Interviewer: The target is a bacterial DUF3788 family protein, possibly just one domain of it: MPDGFHGSKEEWEKLEAPLVEIDELLQNFARENNMKLVKNYHNWPCRHLRWIKDIPKLIEIALEDKELMTFRVWICTFHDIEQKRFWKHATLKSNVSFPEIRDNLAEILADSKKMLESWSAKGLKFAGEINK

The starting design is a 93-residue minibinder: SDEEFVNFVKDFLKKFEKGEVTEEEFEKFLQTIEERLFFIILKVKNGKKVAKKVIKKLMNLVEKYLKDTKDQFAYRLLMTMLDLLLEYIDENE

Structure prediction before any mutation:
């Protein structure tokens, strides 16, 4: 239980338990793709897969509604200033059950990675032209 | 200057904590932050050394003023952005 969590240890363990079920799969995906697994960022039940060697990007799977035990899949990256935005993000899944995450995890991760790589490639090209 | 930028962020976050910031003003603030941080990314990609002090100061300000606000998405978004940038700098030194 993170020190900043506003609740009991029992409540924390219940909220995080679904994410613990997929940790081995997330660690394997992170290893295979040269990403880093970060757990419970800022005292909330979540998992980050961070790819930072080239352009910073991440995949987040997080608890969204603790009463309904629903989850969110969110991705973000830095990208070029084509639209005067350096930060690009999208919610890929919202208010979904944990079984929907668990049973489709491989597809979710692959689609997330593909989308992030597409965004980063465009961003790098534009930024390089500005500095020339 | 870095000092002026840090003070700008501090003043904005104080207003945000008081509920005095519209959604449009928050989006413009994000654009300002993103533009400044973008040049840090360019320095790192060009092999230049970057001091992390400004980023850490910004994270401290976001923690101080946003950690306990109703809009936890804003808090998490800003902290994620800054932390990802810090990690990027560390991995590319």
């Amino acid at each position: 239980m993170p020190d900043g969590f506003h609740g009991s240890k029992e409540e924390w363990e219940k909220l995080e338990a679904p994410l613990v079920e997929i940790d081995e799969l997330l660690q394997n995906f992170a290893r295979e793709n040269n990403m880093k697994l970060v757990k419970n960022y800022h005292n909330w039940p979540c998992r980050h897969l961070r790819w930072i060697k080239d352009i910073p990007k991440l995949i987040e799977i997080a608890l969204e509604d603790k009463e309904l035990m629903t989850f969110r899949v969110w991705i973000c990256t830095f990208h070029d200033i084509e639209q005067k935005r350096f930060w690009k993000h999208a919610t890929l899944k919202s208010n979904v059950s944990f079984p929907e995450i668990r049973d489709n995890l491989a597809e979710i991760l692959a689609d997330s990675k593909k989308m992030l790589e597409s965004w980063s490639a465009k961003g790098l090209k534009f930024a390089g032209e500005i500095n020339k | 200057s870095d000092e002026e930028f840090v003070n700008f962020v501090k003043d904005f976050l104080k207003k945000f904590e008081k509920g005095e910031v519209t959604e449009e003003e928050f989006e413009k603030f994000l654009q300002t932050i993103e533009e400044r941080l973008f040049f840090i990314i360019l320095k790192v990609k060009n092999g230049k050394k970057v001091a992390k002090k400004v980023i850490k100061k910004l994270m401290n300000l976001v923690e101080k003023y946003l950690k306990d606000t109703k809009d936890q998405f804003a808090y998490r978004l800003l902290m994620t952005m800054l932390d990802l940038l810090l990690e990027y700098i560390d991995e590319n030194e």

Where do they meet?

Designer: Binder helix 4 lies across the target's strands and adjoining loops, touching Tyr41, Arg50, Pro56, Leu58 and Phe78. Helix 2 meets the target around Arg85, Phe86 and Trp87. All structures and binding effects here are predictions, with nothing measured. Each mutant is compared with the parent, the best design so far.

Interviewer: What happens with binder mutations R76E and Y88L?

Designer: Computed binding is essentially unchanged, so the parent stays. Both sit in helix 4. Glu76 gives up arginine's packing on target Trp44 and salt bridge to Glu60. Leu88 still touches target Ile52 and Pro56 but cannot hydrogen-bond to the Asp54 backbone. New packing elsewhere, on target Trp74, Phe78 and His89, may compensate.

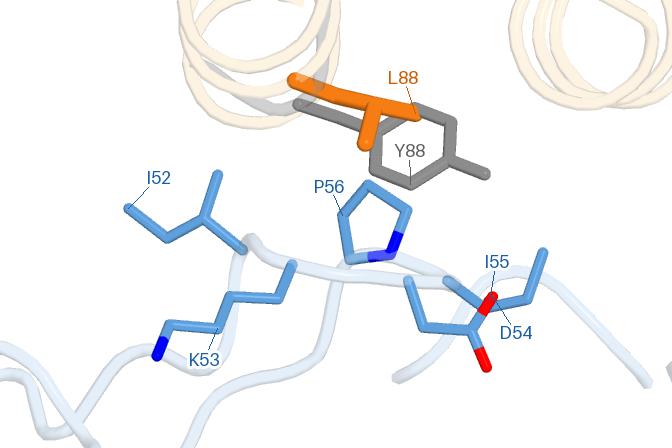
Y88L beside target Ile52, Asp54 and Pro56, with the old side chain gray, the new one orange and target residues blue, as in all close-ups. Here and below, any dashes link polar atoms that lie close in one sampled model; the text counts only contacts that most of the models share.

Interviewer: And F73H with Y75L, in the same helix?

Designer: The pair is predicted to strengthen binding and is carried forward. Phe73 has no steady contact, whereas histidine, with its polar ring, packs against target Arg72 and hydrogen-bonds to it. Leu75 gives up tyrosine's hydrogen bond to target His42. The pose also shifts, letting binder Glu34 bond to the backbone of target Phe86 and Trp87. Neither mutation can be credited alone.

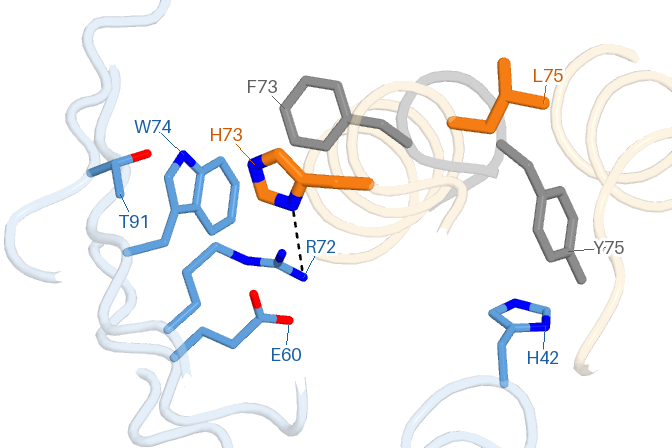
F73H and Y75L with target His42, Glu60, Arg72 and Trp74.

Interviewer: How about R76I and T80D?

Designer: Computed binding goes down sharply, and no reliable pose emerges. In the parent, these helix 4 residues touch target Trp44 and the Leu58–Trp74 patch, respectively. Pressing aspartate's charge against that hydrophobic patch is plausibly costly, though Ile76 may contribute.

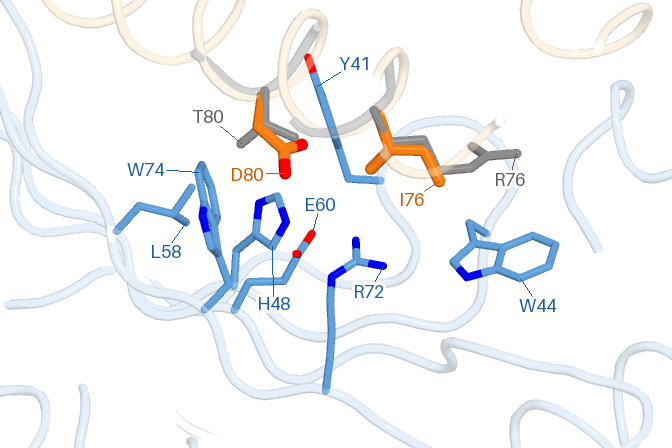
R76I and T80D near target Trp44, Leu58, Glu60 and Trp74.

Interviewer: What do L42D in helix 2 and E91R in helix 4 do?

Designer: Together they are computed to be favorable, and this mutant becomes the parent. Leu42 only grazes target Arg85, and Asp42 has no steady partner. Glu91 just touches target Ile52, but in a shifted pose Arg91 hydrogen-bonds to the backbone of Trp51, Lys53 and Asp54 and adds packing on Pro56 and Phe126. Arginine can donate to backbone carbonyls while glutamate cannot, which suggests a reason for the gain.

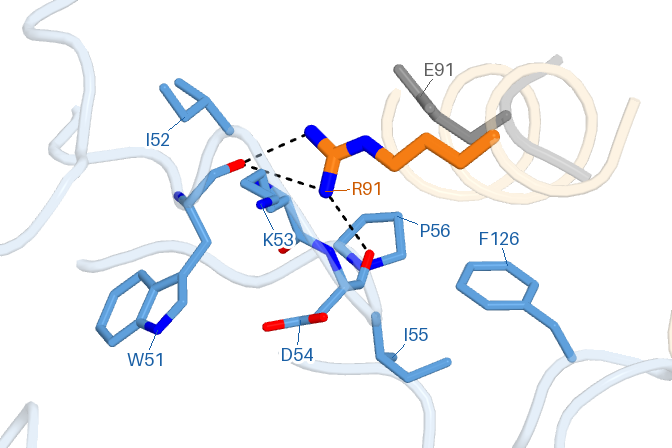
E91R beside target Trp51 through Pro56 and Phe126, with the old binder laid onto the new pose.

Interviewer: What about L66Q and R76L?

Designer: They are predicted to weaken binding. In helix 3, Gln66 keeps leucine's contact with target His42 and adds a hydrogen bond. Leu76 trades arginine's Trp44 packing and His42 backbone bond for contact with target Tyr41 and Cys46. The binder shifts, and its Glu34 loses the salt bridge to target Arg85, so the cost may be partly remote.

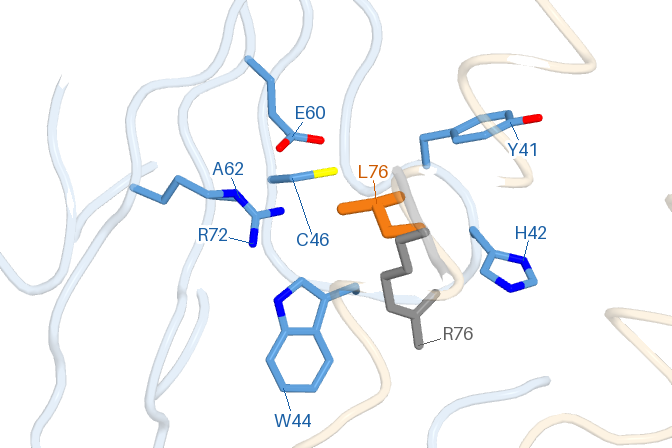
R76L among target Tyr41, His42, Trp44 and Cys46.

Interviewer: And D68A with N92H?

Designer: Computed binding goes down. Asp68, in helix 3, touches target Phe5 and His6 and bonds to the His6 backbone, while little alanine scarcely reaches His6. Near the end of helix 4, Asn92 touches target Phe126 and bonds to the Ala127 backbone, and histidine keeps neither contact. Losing both peripheral holds may explain the result, and the pose moves too.

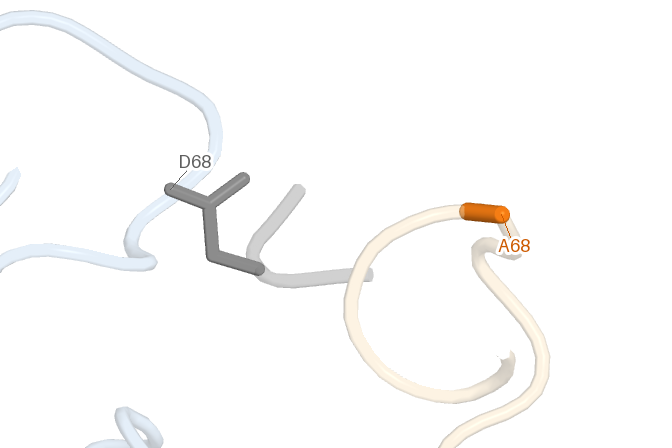
D68A, with the old binder laid onto the new pose and no target residue near enough to draw.

Interviewer: Take M81L and N92K, both in helix 4.

Designer: That combination is computed to be unfavorable. Flexible Met81 fits among target Trp74, Cys76, Trp87 and His89, and its backbone hydrogen-bonds to Trp87. Shorter, branched leucine retains only packing on Cys76 and Trp87. Lys92 also loses asparagine's contacts, so either mutation could be responsible.

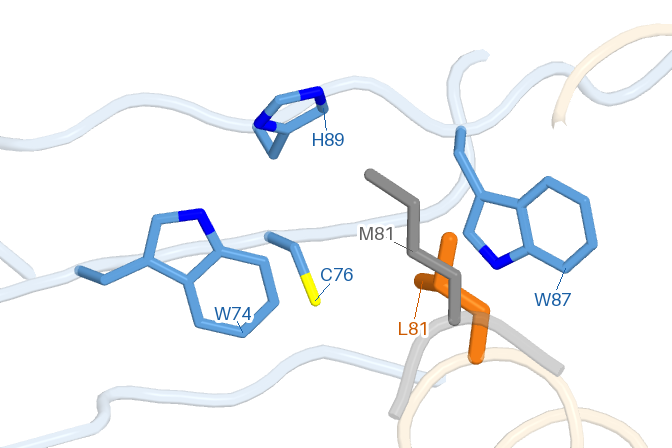
M81L with target Trp74, Cys76, Trp87 and His89.

Interviewer: How do H73L and L85N fare?

Designer: They are predicted to weaken binding greatly, which the local contacts don't readily explain. In helix 4, Leu73 still touches target Arg72 and adds Glu64. Asn85 keeps leucine's contact with target Phe78, reaches Trp87 and hydrogen-bonds to Arg85. Perhaps a polar amide suits those aromatics poorly. Binder Ile41 also loses target Phe86 and Leu124.

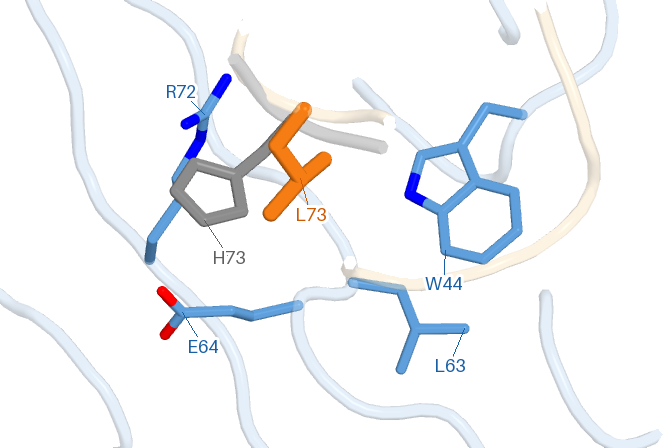
H73L near target Trp44, Glu64 and Arg72.

Interviewer: What comes of F38Q with R91E?

Designer: Computed binding goes down steeply. In helix 2, Gln38 keeps phenylalanine's contact with target Phe86 and swaps Lys84 for Ile81. Glu91 loses all of arginine's backbone bonds and touches only target Ile52. That fits the earlier gain with Arg91, although both comparisons include a second mutation.

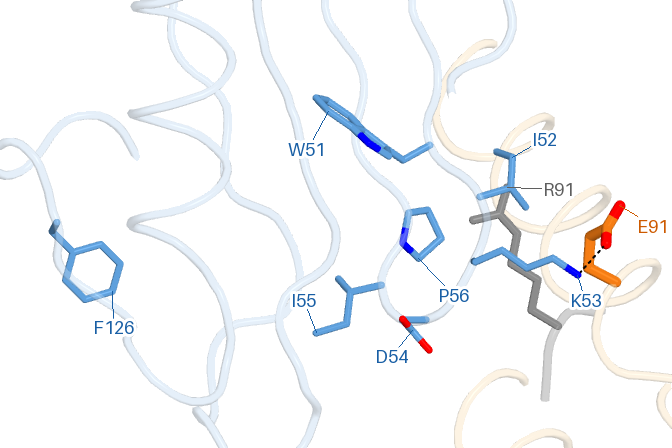
R91E beside target Trp51 through Pro56 and Phe126.

Interviewer: And R76K plus L84A?

Designer: These helix 4 mutations are computed to be highly unfavorable, leaving no trustworthy pose. The parent's Leu84 rests on target Pro56, Leu58, Cys76 and Phe78, so alanine would probably leave a hollow there. Lysine keeps the charge of Arg76 but lacks the flat guanidinium group that suits a neighbor like target Trp44. Their effects can't be separated.

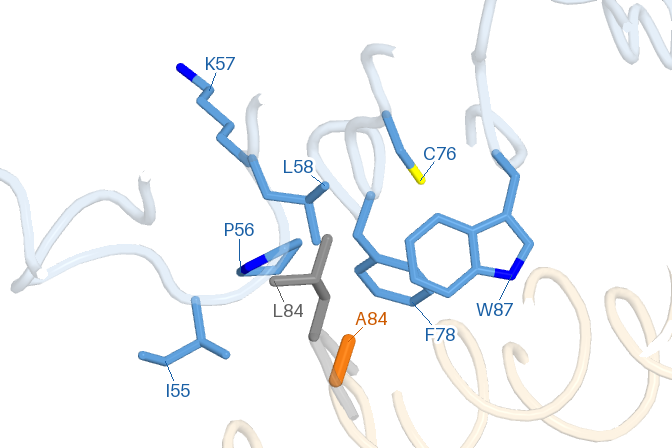
L84A among target Pro56, Leu58, Cys76 and Phe78.

Interviewer: What about Q72P and T80V?

Designer: Computed binding goes up, making this the new parent. In the loop before helix 4, Gln72 has no steady contact, while proline's ring rests on target Trp44. Val80 replaces threonine's hydroxyl with a methyl, keeping target Leu58 and Trp74 and adding Tyr41. Binder Arg76 forms a salt bridge with target Glu60, though binder Asp68 loses its contacts. A nonpolar preference at position 80 would fit both this mutant and the aspartate one.

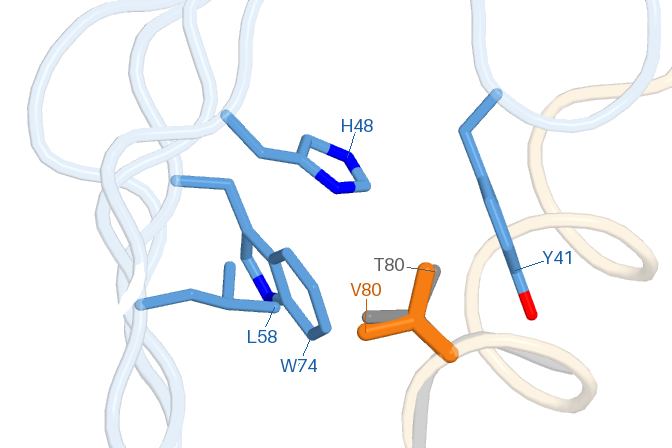
T80V with target Tyr41, His48, Leu58 and Trp74.

Interviewer: How does F16I do with L75Y?

Designer: The pair is predicted to weaken binding severely, and the binder's placement becomes uncertain. Neither Phe16 in helix 1 nor Leu75 in helix 4 steadily touches the target, so contacts offer no explanation. A disturbance of the binder's own packing is conceivable.

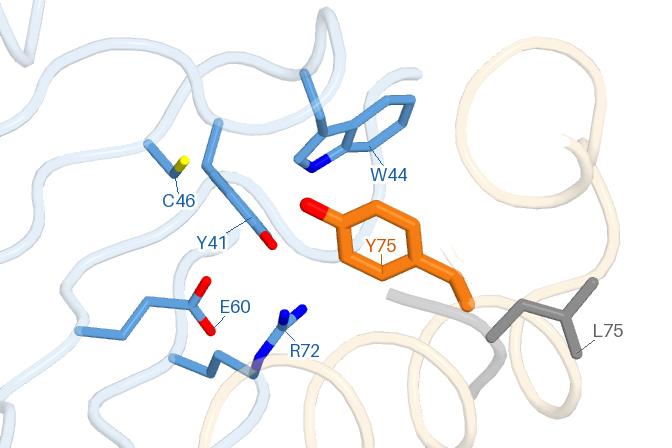
L75Y near target Tyr41, Trp44 and Glu60, with the mutant laid onto the parent's pose.

Interviewer: And L75Y alongside E35K?

Designer: This is computed to be strongly unfavorable. In helix 2, Glu35 brushes target Lys84, while Lys35 has no steady contact and brings positive charge near a basic loop. Unlike leucine, Tyr75 packs on target His42 and hydrogen-bonds to it, but binder Glu34 loses its salt bridge to target Arg85. An added hydrogen bond evidently doesn't guarantee a better design.

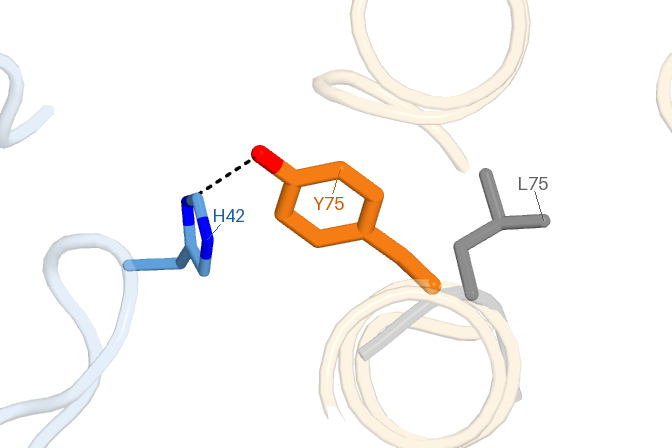
L75Y beside target His42.

Interviewer: Suppose L75Y is paired with M81L.

Designer: Computed binding goes down a long way, with no dependable pose to inspect. The pair adds bulk at a position with no steady target contact and replaces the methionine nestled between target Trp74 and Trp87. Every mutant restoring Tyr75 fares badly, which suggests leucine is preferable, though it is never changed alone.

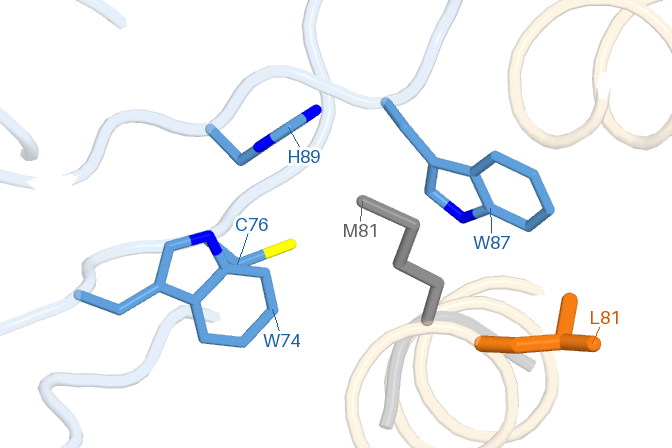
M81L near target Trp74, Cys76, Trp87 and His89, with the mutant laid onto the parent's pose.

Interviewer: What about K53E with M81L?

Designer: They are predicted to weaken binding substantially. Binder position 53, in helix 3, has no steady target contact with either charge. Leu81 keeps only packing on target Trp87, losing Trp74, Cys76, His89 and the backbone hydrogen bond. That is the visible suspect, but the charge reversal could act indirectly.

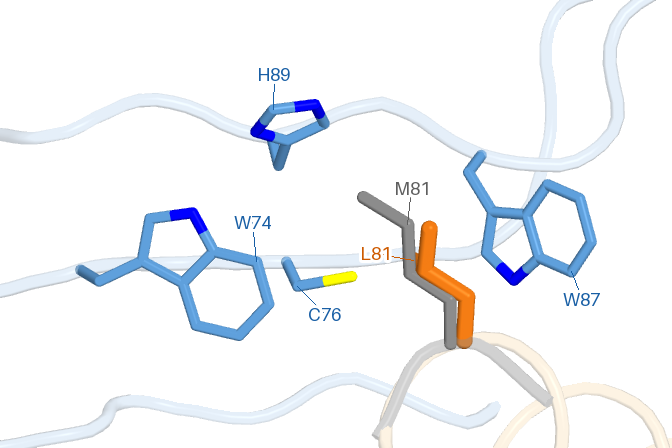
M81L among target Trp74, Cys76, Trp87 and His89.

Interviewer: And D11N with L85I?

Designer: The result is computed to be very unfavorable, despite the conservative chemistry. Position 11, in helix 1, has no steady target contact before or after, and Ile85 touches target Phe78 as leucine does. However, the pose shifts, and binder Ile33 and Ile41 lose target Trp87 and Phe86, respectively. Isoleucine's branch near the backbone may alter how the helices sit, but that is speculation.

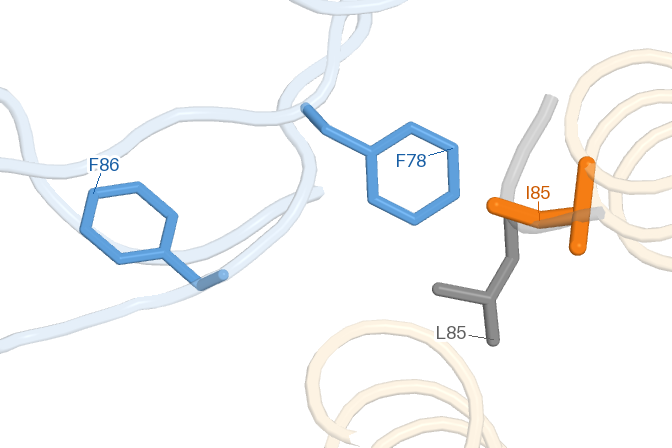
L85I beside target Phe78 and Phe86.

Interviewer: What happens when E35K joins M81L?

Designer: Computed binding goes down. Lys35 loses glutamate's glancing contact with target Lys84, and Leu81 again holds only Trp87 among methionine's partners. Leu81 contacts less of this pocket wherever it can be placed, and every mutant carrying it falls behind its parent, so methionine probably fits better.

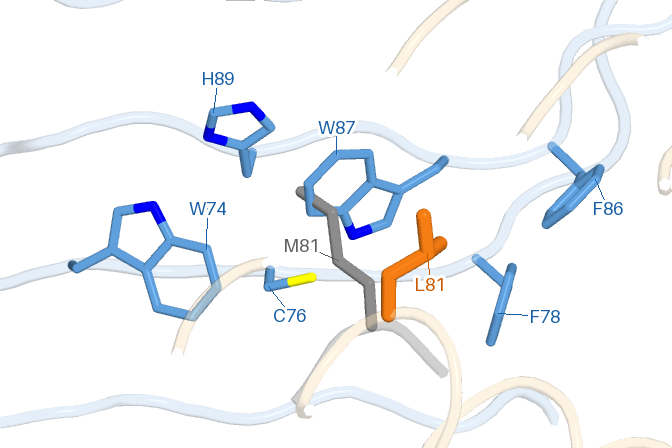
M81L with target Trp74, Cys76, Phe78, Phe86, Trp87 and His89.

Interviewer: Which design comes out best overall?

Designer: The one carrying L42D, Q72P, F73H, Y75L, T80V and E91R. Its modelled interface is confident, and it is predicted to bind far more strongly than the start.

Its sequence is: SDEEFVNFVKDFLKKFEKGEVTEEEFEKFLQTIEERLFFIIDKVKNGKKVAKKVIKKLMNLVEKYLKDTKDPHALRLLMVMLDLLLEYIDRNE

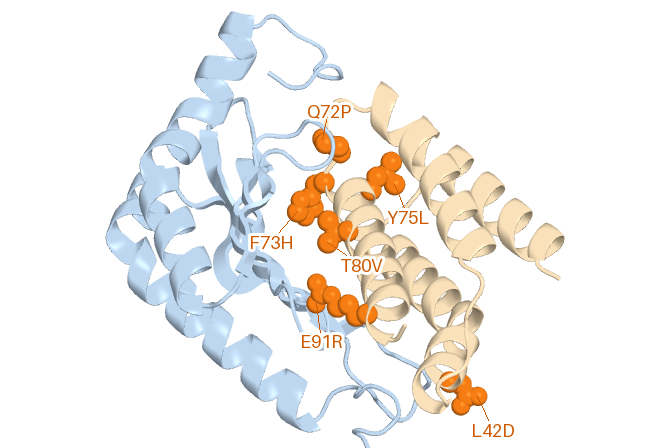
The final complex, with the target pale blue, the binder pale orange and side chains that differ from the start as orange spheres.

Interviewer: So what does this target want from a binder?

Designer: With the caution that every mutation comes in a pair, the predictions favor a well-fitted nonpolar face on helix 4. That means Val80 against target Tyr41, Leu58 and Trp74, flexible Met81 between Trp74 and Trp87, and leucines at 84 and 85 against Phe78.

Around that face, they favor Arg91 donating hydrogen bonds to the target's Trp51–Asp54 backbone, with small, polar Asn92 beside Phe126. At the helix's other end, Pro72 rests on target Trp44, His73 pairs with Arg72, and Arg76 meets Glu60, although an early mutant tolerates losing that arginine. Binder Asp83 and Glu34 supply acidic partners for target Arg50 and Arg85.

The predictions argue against charge at binder position 80, leucine at 81, a small residue at 84, asparagine or isoleucine at 85, glutamate at 91 and tyrosine at 75. They favor keeping both helices 2 and 4 seated, since a new local contact can come with losses across the interface.